# A nanobody against a helical face of a STAS/SEC14 domain-containing protein

The site on this STAS/SEC14 domain-containing protein from Nannocystis posed a problem of mixed chemistry. Its helices displayed hydrophobic side chains beside glutamine and arginine, so a binder had to cover nonpolar surface while accommodating polar groups. All structures and effects on binding described here were computed, not measured.

Target sequence: MAIKTASQPLQLTREADIVHLVFRGPFVLEHARTVHEFLAQVMAETGRCYLLADMSQMDGIPTDTRRYVGEWHKQHTVSGVAVYGASFATRALATLMFQAVRIVGNQHIEMEFFRDEADARRWIADHAAERFGAAGGPHVVR

Starting nanobody: EVQLVESGGGLVQAGGSLRLSCVASGITLGDNFLAWYRQPPGNERDWVATIYGDNTLYADSVKGRFTVSRDNAKNTLYLQMNSLEPEDTATYYCWDYDNDIWGQGTLVTVSS

Predicted complex (target, then binder):
Amino acid sequence: MAIKTASQPLQLTREADIVHLVFRGPFVLEHARTVHEFLAQVMAETGRCYLLADMSQMDGIPTDTRRYVGEWHKQHTVSGVAVYGASFATRALATLMFQAVRIVGNQHIEMEFFRDEADARRWIADHAAERFGAAGGPHVVR
Amino acid sequence: EVQLVESGGGLVQAGGSLRLSCVASGITLGDNFLAWYRQPPGNERDWVATIYGDNTLYADSVKGRFTVSRDNAKNTLYLQMNSLEPEDTATYYCWDYDNDIWGQGTLVTVSS
Repeated sequence: MAIKTASQPLQLTREADIVHLVFRGPFVLEHARTVHEFLAQVMAETGRCYLLADMSQMDGIPTDTRRYVGEWHKQHTVSGVAVYGASFATRALATLMFQAVRIVGNQHIEMEFFRDEADARRWIADHAAERFGAAGGPHVVR
Repeated sequence: EVQLVESGGGLVQAGGSLRLSCVASGITLGDNFLAWYRQPPGNERDWVATIYGDNTLYADSVKGRFTVSRDNAKNTLYLQMNSLEPEDTATYYCWDYDNDIWGQGTLVTVSS
């Protein structure tokens, strides 16, 4: 029903090989399916995809969503993930989601947390230059 | 009525050791994705160690000093902490990621 008259819980936009996710409320399974189908499409088209996620208004990630993300990574990947605006509790959760991606999905994806969007975008640019424009590995998350 | 209960915290001298326990009731830990976090005084909660199946992962600050393990017969998750430093002072929490359940925490104080 008239959901379009208020803020959308999920805003997903593409800027070449960056997918910008802005999210409000709980990140439920339906949202995760939409986001990850889009990530898979960008990866298929360009061979590189960075997720830039504004988690400042995220209100949790239910267990079924977390399991879906892990399973998705068994056959899919992205080039890196930059998260900004996350609360302390959200960062704790996202850290374990990243570990689930590593273990369940058998993937080595760098994920970093930032205070704001500008720093997140700078990291993506630096990571992409090192990985795709020059030899050398990215800095590990601290 | 599902819960995780941590125990084994206390006051210990630098260089000492402690073993934390996290006993589950109302659920079976099994091969669940289980983790230890810690919250130093006045700071945010930080990841310490994870166990999932045969896989273990450690934060750089504790690697080589801490060991996470699980005893399924006792439905208990453990954290063996050796060579403790004052920077390890924190409340330690266990977390069952699969069931999204946290324990209440156990305080570890490491004196210099």

Numbering is sequential along each chain. Mutations are always in the nanobody, and each design was compared with the reference, the best design up to that point.

## The Leu96 patch and the CDR3 edge

Ala35Leu enlarged a CDR1 residue that rested on target Leu96. Upon this mutation, the complex was predicted to form far less readily. No reliable pose emerged, perhaps because there was no room for leucine.

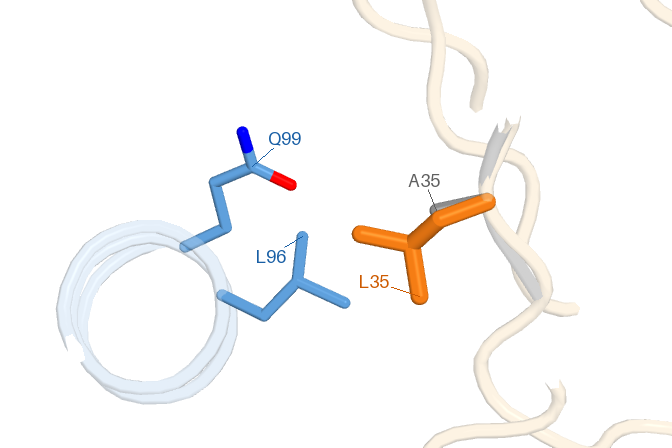
Ala35Leu overlaid on the reference pose near Leu96 and Gln99, with the old side chain gray, the new one orange and target residues blue. Here and below, any dashes link polar atoms that lie close in one sampled model; a bond that most other predictions lack is treated as absent in the text.

Tyr52Arg + Tyr97Met + Asp98Lys spanned CDR2 and CDR3. Tyr52 had covered target Ile103 and Val104, Tyr97 had lain against Arg66, Leu96 and Met97, and the backbones of residues 97 and 98 had hydrogen-bonded to Arg66 and Thr63, respectively. This binder was expected to bind far less avidly than the reference. Its placement was uncertain; lost aromatic packing or added positive charge near the target's arginines could have been responsible.

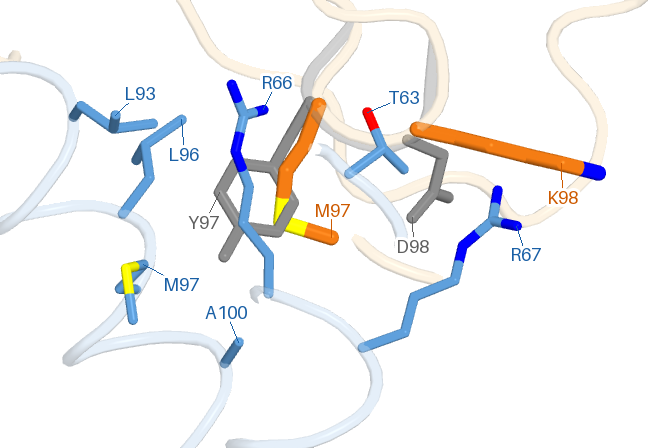
Tyr97Met + Asp98Lys overlaid on the reference pose near target Thr63, Arg66, Arg67 and Leu96.

Asp98Phe replaced only the aspartate whose backbone bonded to target Thr63. It raised predicted affinity greatly and became the reference. Phe98 gave up that bond and packed against Arg66 and Arg67, probably because arginine's aliphatic stem and flat, charged head both suit an aromatic ring. Elsewhere, binder Phe33 reached Leu96, and binder Arg45 left Phe88.

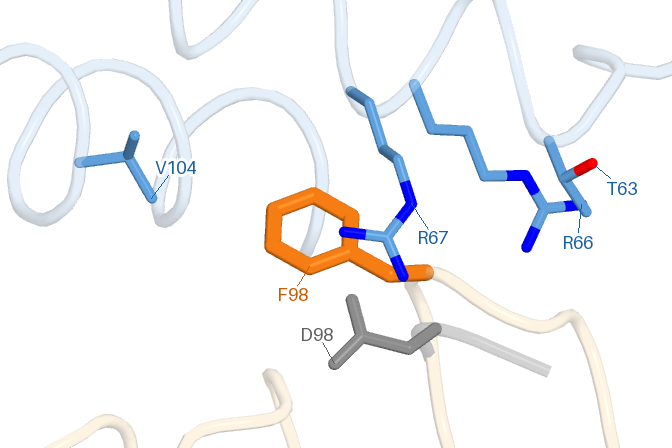
Asp98Phe beside target Thr63, Arg66 and Arg67.

## The helix from Leu96 to Val104

Phe33Glu + Tyr52Phe + Leu57Tyr altered three neighbors of target Ile103. Phe33 had also touched Leu96, Gln99, Ala100 and Val104, while Tyr52 reached Val104 and Leu57 reached Gln99. Here the mutations sharply lowered predicted binding. No dependable pose was found. Burying glutamate against nonpolar surface was a plausible cost, though it was not tested alone.

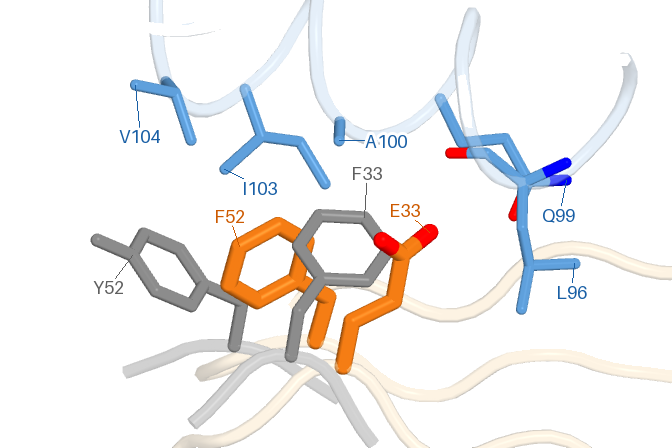
Phe33Glu + Tyr52Phe near target Ala100, Ile103 and Val104.

Phe33Val + Trp95Val shrank that same CDR1 phenylalanine and a CDR3 tryptophan lying on target Leu93 and Leu96. With both mutations, the modelled complex formed more readily, and this became the reference. Val33 touched only Ala100, and Val95 only Leu96. However, binder Tyr37 gained a hydrogen bond to the Leu96 backbone, Tyr97 reached Ala100, and Thr50 traded its bond to Gln99 for packing on Ile103. Less bulk apparently let the helix settle against these other residues.

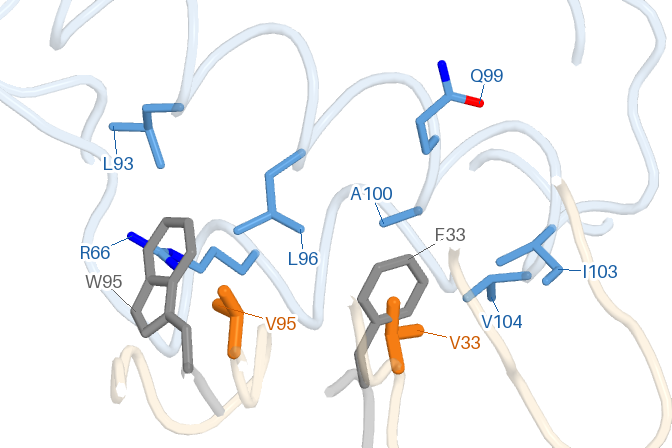
Phe33Val + Trp95Val near target Leu93, Leu96, Ala100 and Ile103.

Val33Ile added one carbon to the side chain facing target Ala100. This binder was expected to bind less avidly than the reference. Ile33 also reached Val104 and binder Thr50 regained its bond to Gln99, but the Tyr37 bond to Leu96 vanished, as did the packing of Thr50 on Ile103 and Tyr97 on Ala100. Even a little extra volume seemed to unseat the helix.

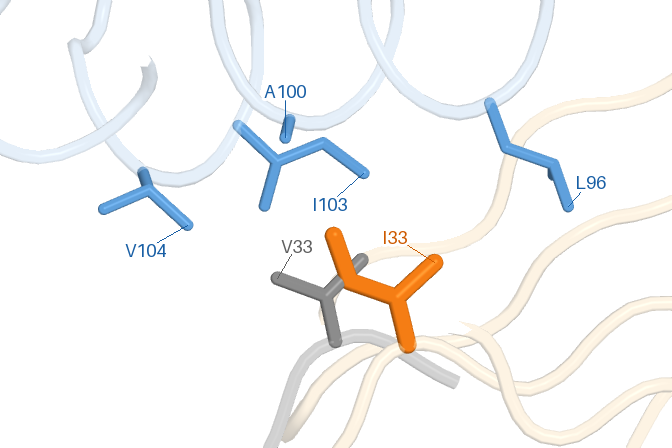
Val33Ile beside target Ala100 and Val104.

## The CDR loops around the helix

Thr56Leu + Tyr97Asn + Phe98Leu changed a CDR2 threonine that grazed target Ile103 and the two CDR3 rings that flanked Arg66 and extended to Arg67, Leu96, Met97 and Ala100. Predicted affinity fell steeply. The model gave no trustworthy pose; losing both rings was a likely, though unisolated, cause.

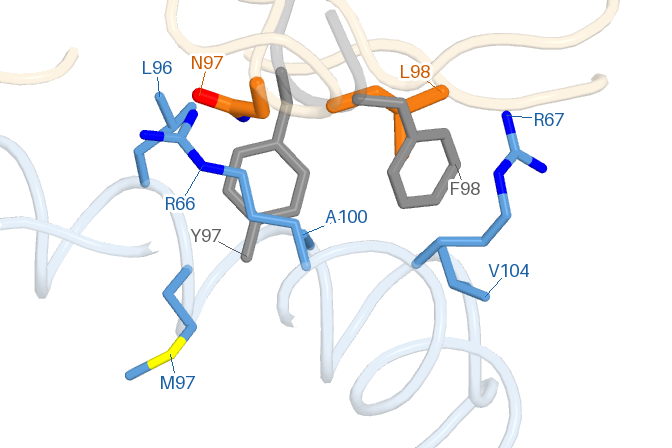
Tyr97Asn + Phe98Leu overlaid on the reference pose near target Arg66, Arg67 and Leu96.

Gly30Lys + Gly53Glu + Thr56Ala replaced two loop glycines with no lasting target contact, plus the threonine grazing Ile103. Here the mutations raised predicted binding and were carried forward. Lys30 and Glu53 made no stable contact, Ala56 still brushed Ile103, and binder Thr50 gained packing on Gln99. These contacts did little to explain the gain or assign it to one mutation.

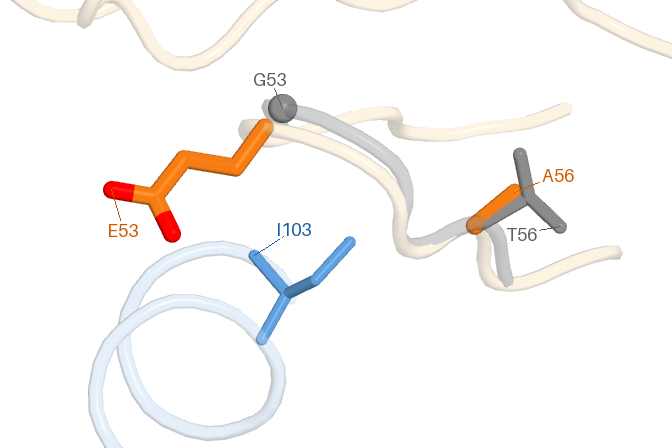
Thr56Ala + Gly53Glu with target Ile103.

## The framework face and CDR2

Val95Trp restored the large ring where valine only brushed target Leu96. Upon this mutation, the computed complex formed far less readily. Trp95 packed on Leu96, and binder Asn32 and Trp47 gained hydrogen bonds to Arg67 and Gln99, but Tyr37 lost its bonds to the backbones of Ala92 and Leu96. The ring probably held the helix away from this framework anchor.

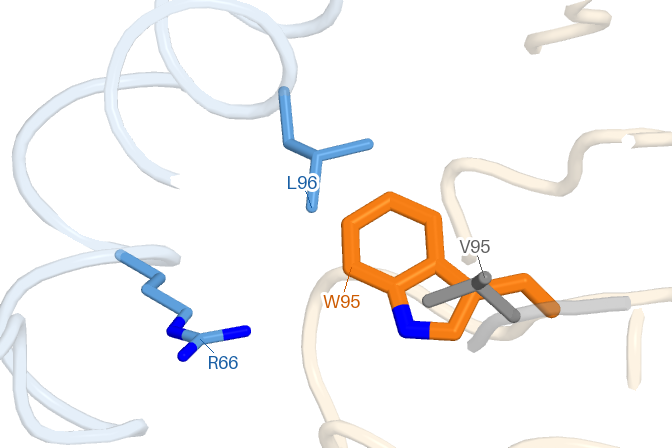
Val95Trp near target Leu96 and Arg66.

Leu57Phe put a ring in place of a CDR2 leucine nestled against target Gln99, Arg102 and Ile103. This binder was expected to bind far less avidly than the reference. With no convincing pose, the reason remained uncertain, but shape seemed to matter beyond hydrophobicity.

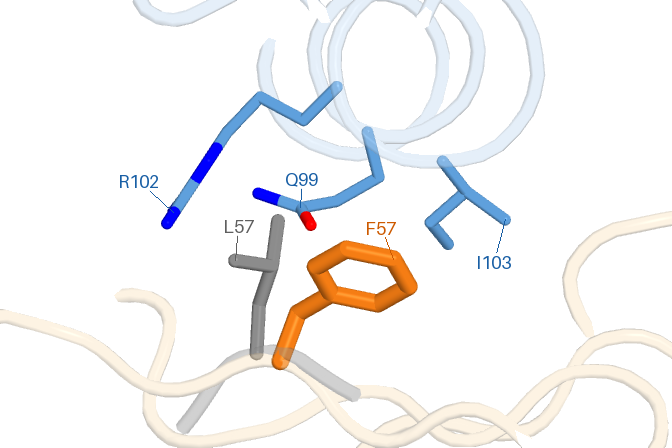
Leu57Phe near target Gln99, Arg102 and Ile103.

Thr50Pro replaced a CDR2 residue packed against target Gln99 and Ile103. It greatly lowered predicted affinity. Pro50 only skimmed those residues, and although binder Tyr52 gained a hydrogen bond to Lys74, Tyr37 again lost both backbone bonds. Proline, rigid and lacking an amide hydrogen, may have distorted the supporting strand.

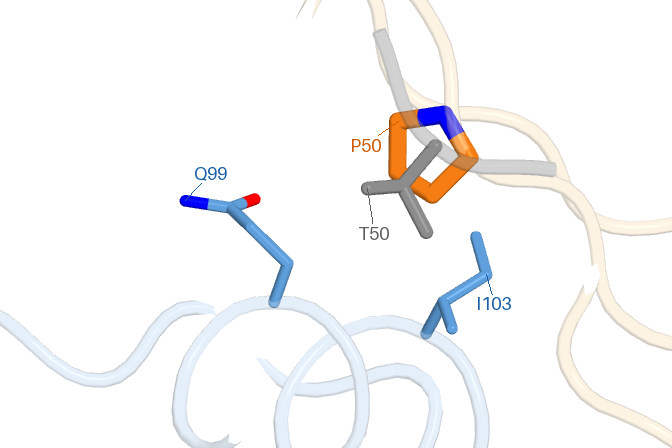
Thr50Pro beside target Gln99 and Ile103.

## Both ends of the interface

Leu57Ile + Tyr97Arg reshaped the leucine on target Gln99, Arg102 and Ile103 and removed the tyrosine bridging Arg66, Leu96, Met97 and Ala100. Here the pair sharply lowered predicted binding. No pose was credible. Positive charge beside Arg66 or altered branching at position 57 could each have contributed.

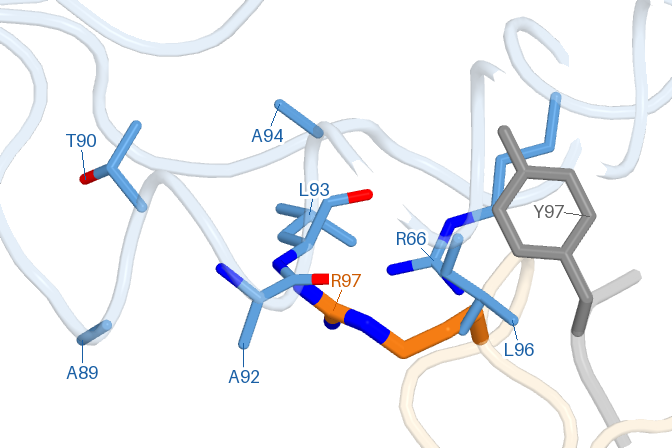
Tyr97Arg overlaid on the reference pose near target Arg66, Leu93 and Leu96.

Val33Phe + Phe98Asp returned two positions to their starting residues, replacing the valine on target Ala100 and the ring on Arg66 and Arg67. Upon these mutations, the complex was predicted to form far less readily. The pose shifted: Phe33 spread onto Ile103 and Val104, and Asp98 bonded to Thr63 through its backbone and formed a salt bridge with Arg67. The binder lost the same Tyr37, Thr50 and Tyr97 contacts as with Ile33, again suggesting crowding at position 33.

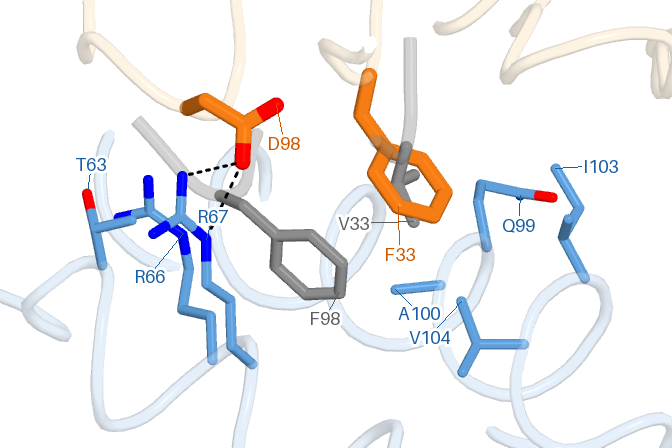
Val33Phe + Phe98Asp near target Thr63, Arg67, Ala100 and Ile103.

Asp54Glu lengthened a CDR2 side chain with no persistent target contact. This binder was expected to bind about as avidly as the reference, which was retained. Glu54 also stayed clear of the target and kept the same charge, which probably explained the tie.

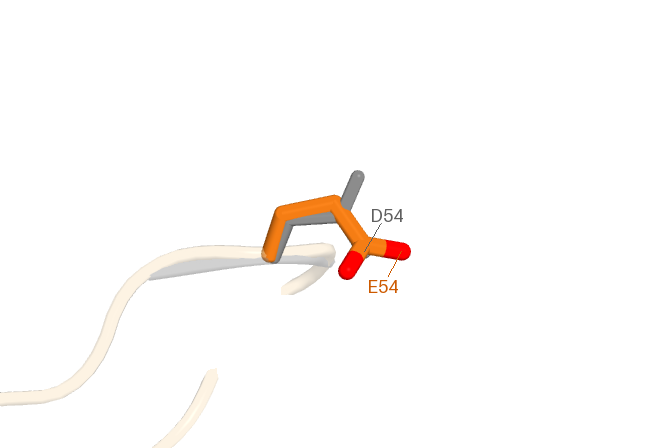
Asp54Glu, with no target residue close enough to be drawn.

Thr50Asn + Phe98Glu changed the threonine on target Gln99 and Ile103 and the ring on Arg66 and Arg67. The pair greatly lowered predicted affinity. Asn50 kept its packing and hydrogen-bonded to the Gln99 backbone, while Glu98 bonded to Thr63 through its backbone and touched Arg67 but left Arg66. Losing the ring was the likelier cause, given the earlier effect of Asp98Phe alone.

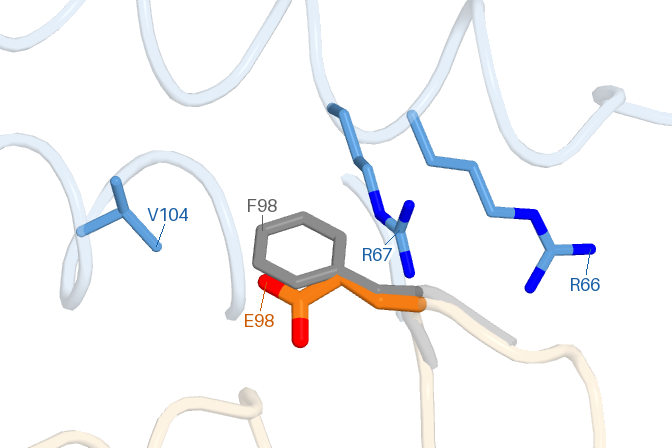
Phe98Glu beside target Arg66 and Arg67.

## What the predictions favored

The best design carried Gly30Lys + Phe33Val + Gly53Glu + Thr56Ala + Trp95Val + Asp98Phe. It was predicted to bind far better than the starting nanobody, with a confidently modelled interface.

Final nanobody: EVQLVESGGGLVQAGGSLRLSCVASGITLKDNVLAWYRQPPGNERDWVATIYEDNALYADSVKGRFTVSRDNAKNTLYLQMNSLEPEDTATYYCVDYFNDIWGQGTLVTVSS

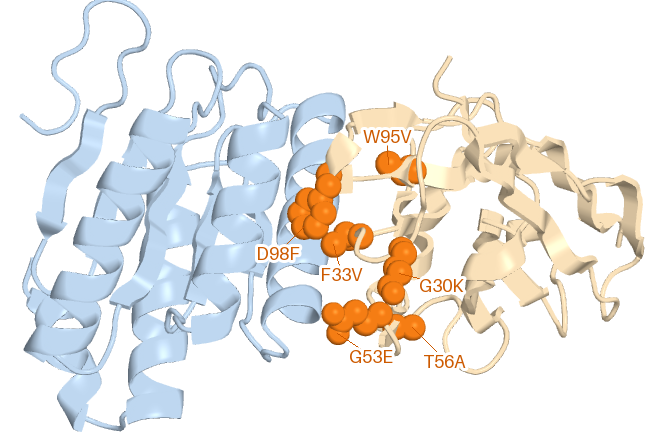
The whole final complex, with the target pale blue, the binder pale orange and side chains that differ from the start as orange spheres.

Along the target's hydrophobic helix, the predictions favored compact binder side chains: Val33, Ala35 and Val95. These appeared to let framework Tyr37 bond to the backbones of target Ala92 and Leu96. Binder Thr50, Tyr52, Asn55 and Leu57 surrounded Ile103, while Trp47 covered Thr95 and Gln99, and Glu44 rested on Phe88.

At target Arg66 and Arg67, the predictions favored aromatic packing by binder Phe98, supported by a hydrogen bond from Asn99 and a salt bridge from Asp100. Tyr97 linked this edge to the helix and seemed worth keeping, although it was never mutated alone.

The predictions disfavored added bulk at binder positions 33, 35 and 95, proline at 50, phenylalanine at 57, and an acidic residue in place of the ring at 98. Extra contacts did not compensate when they came at the expense of the Tyr37 anchor.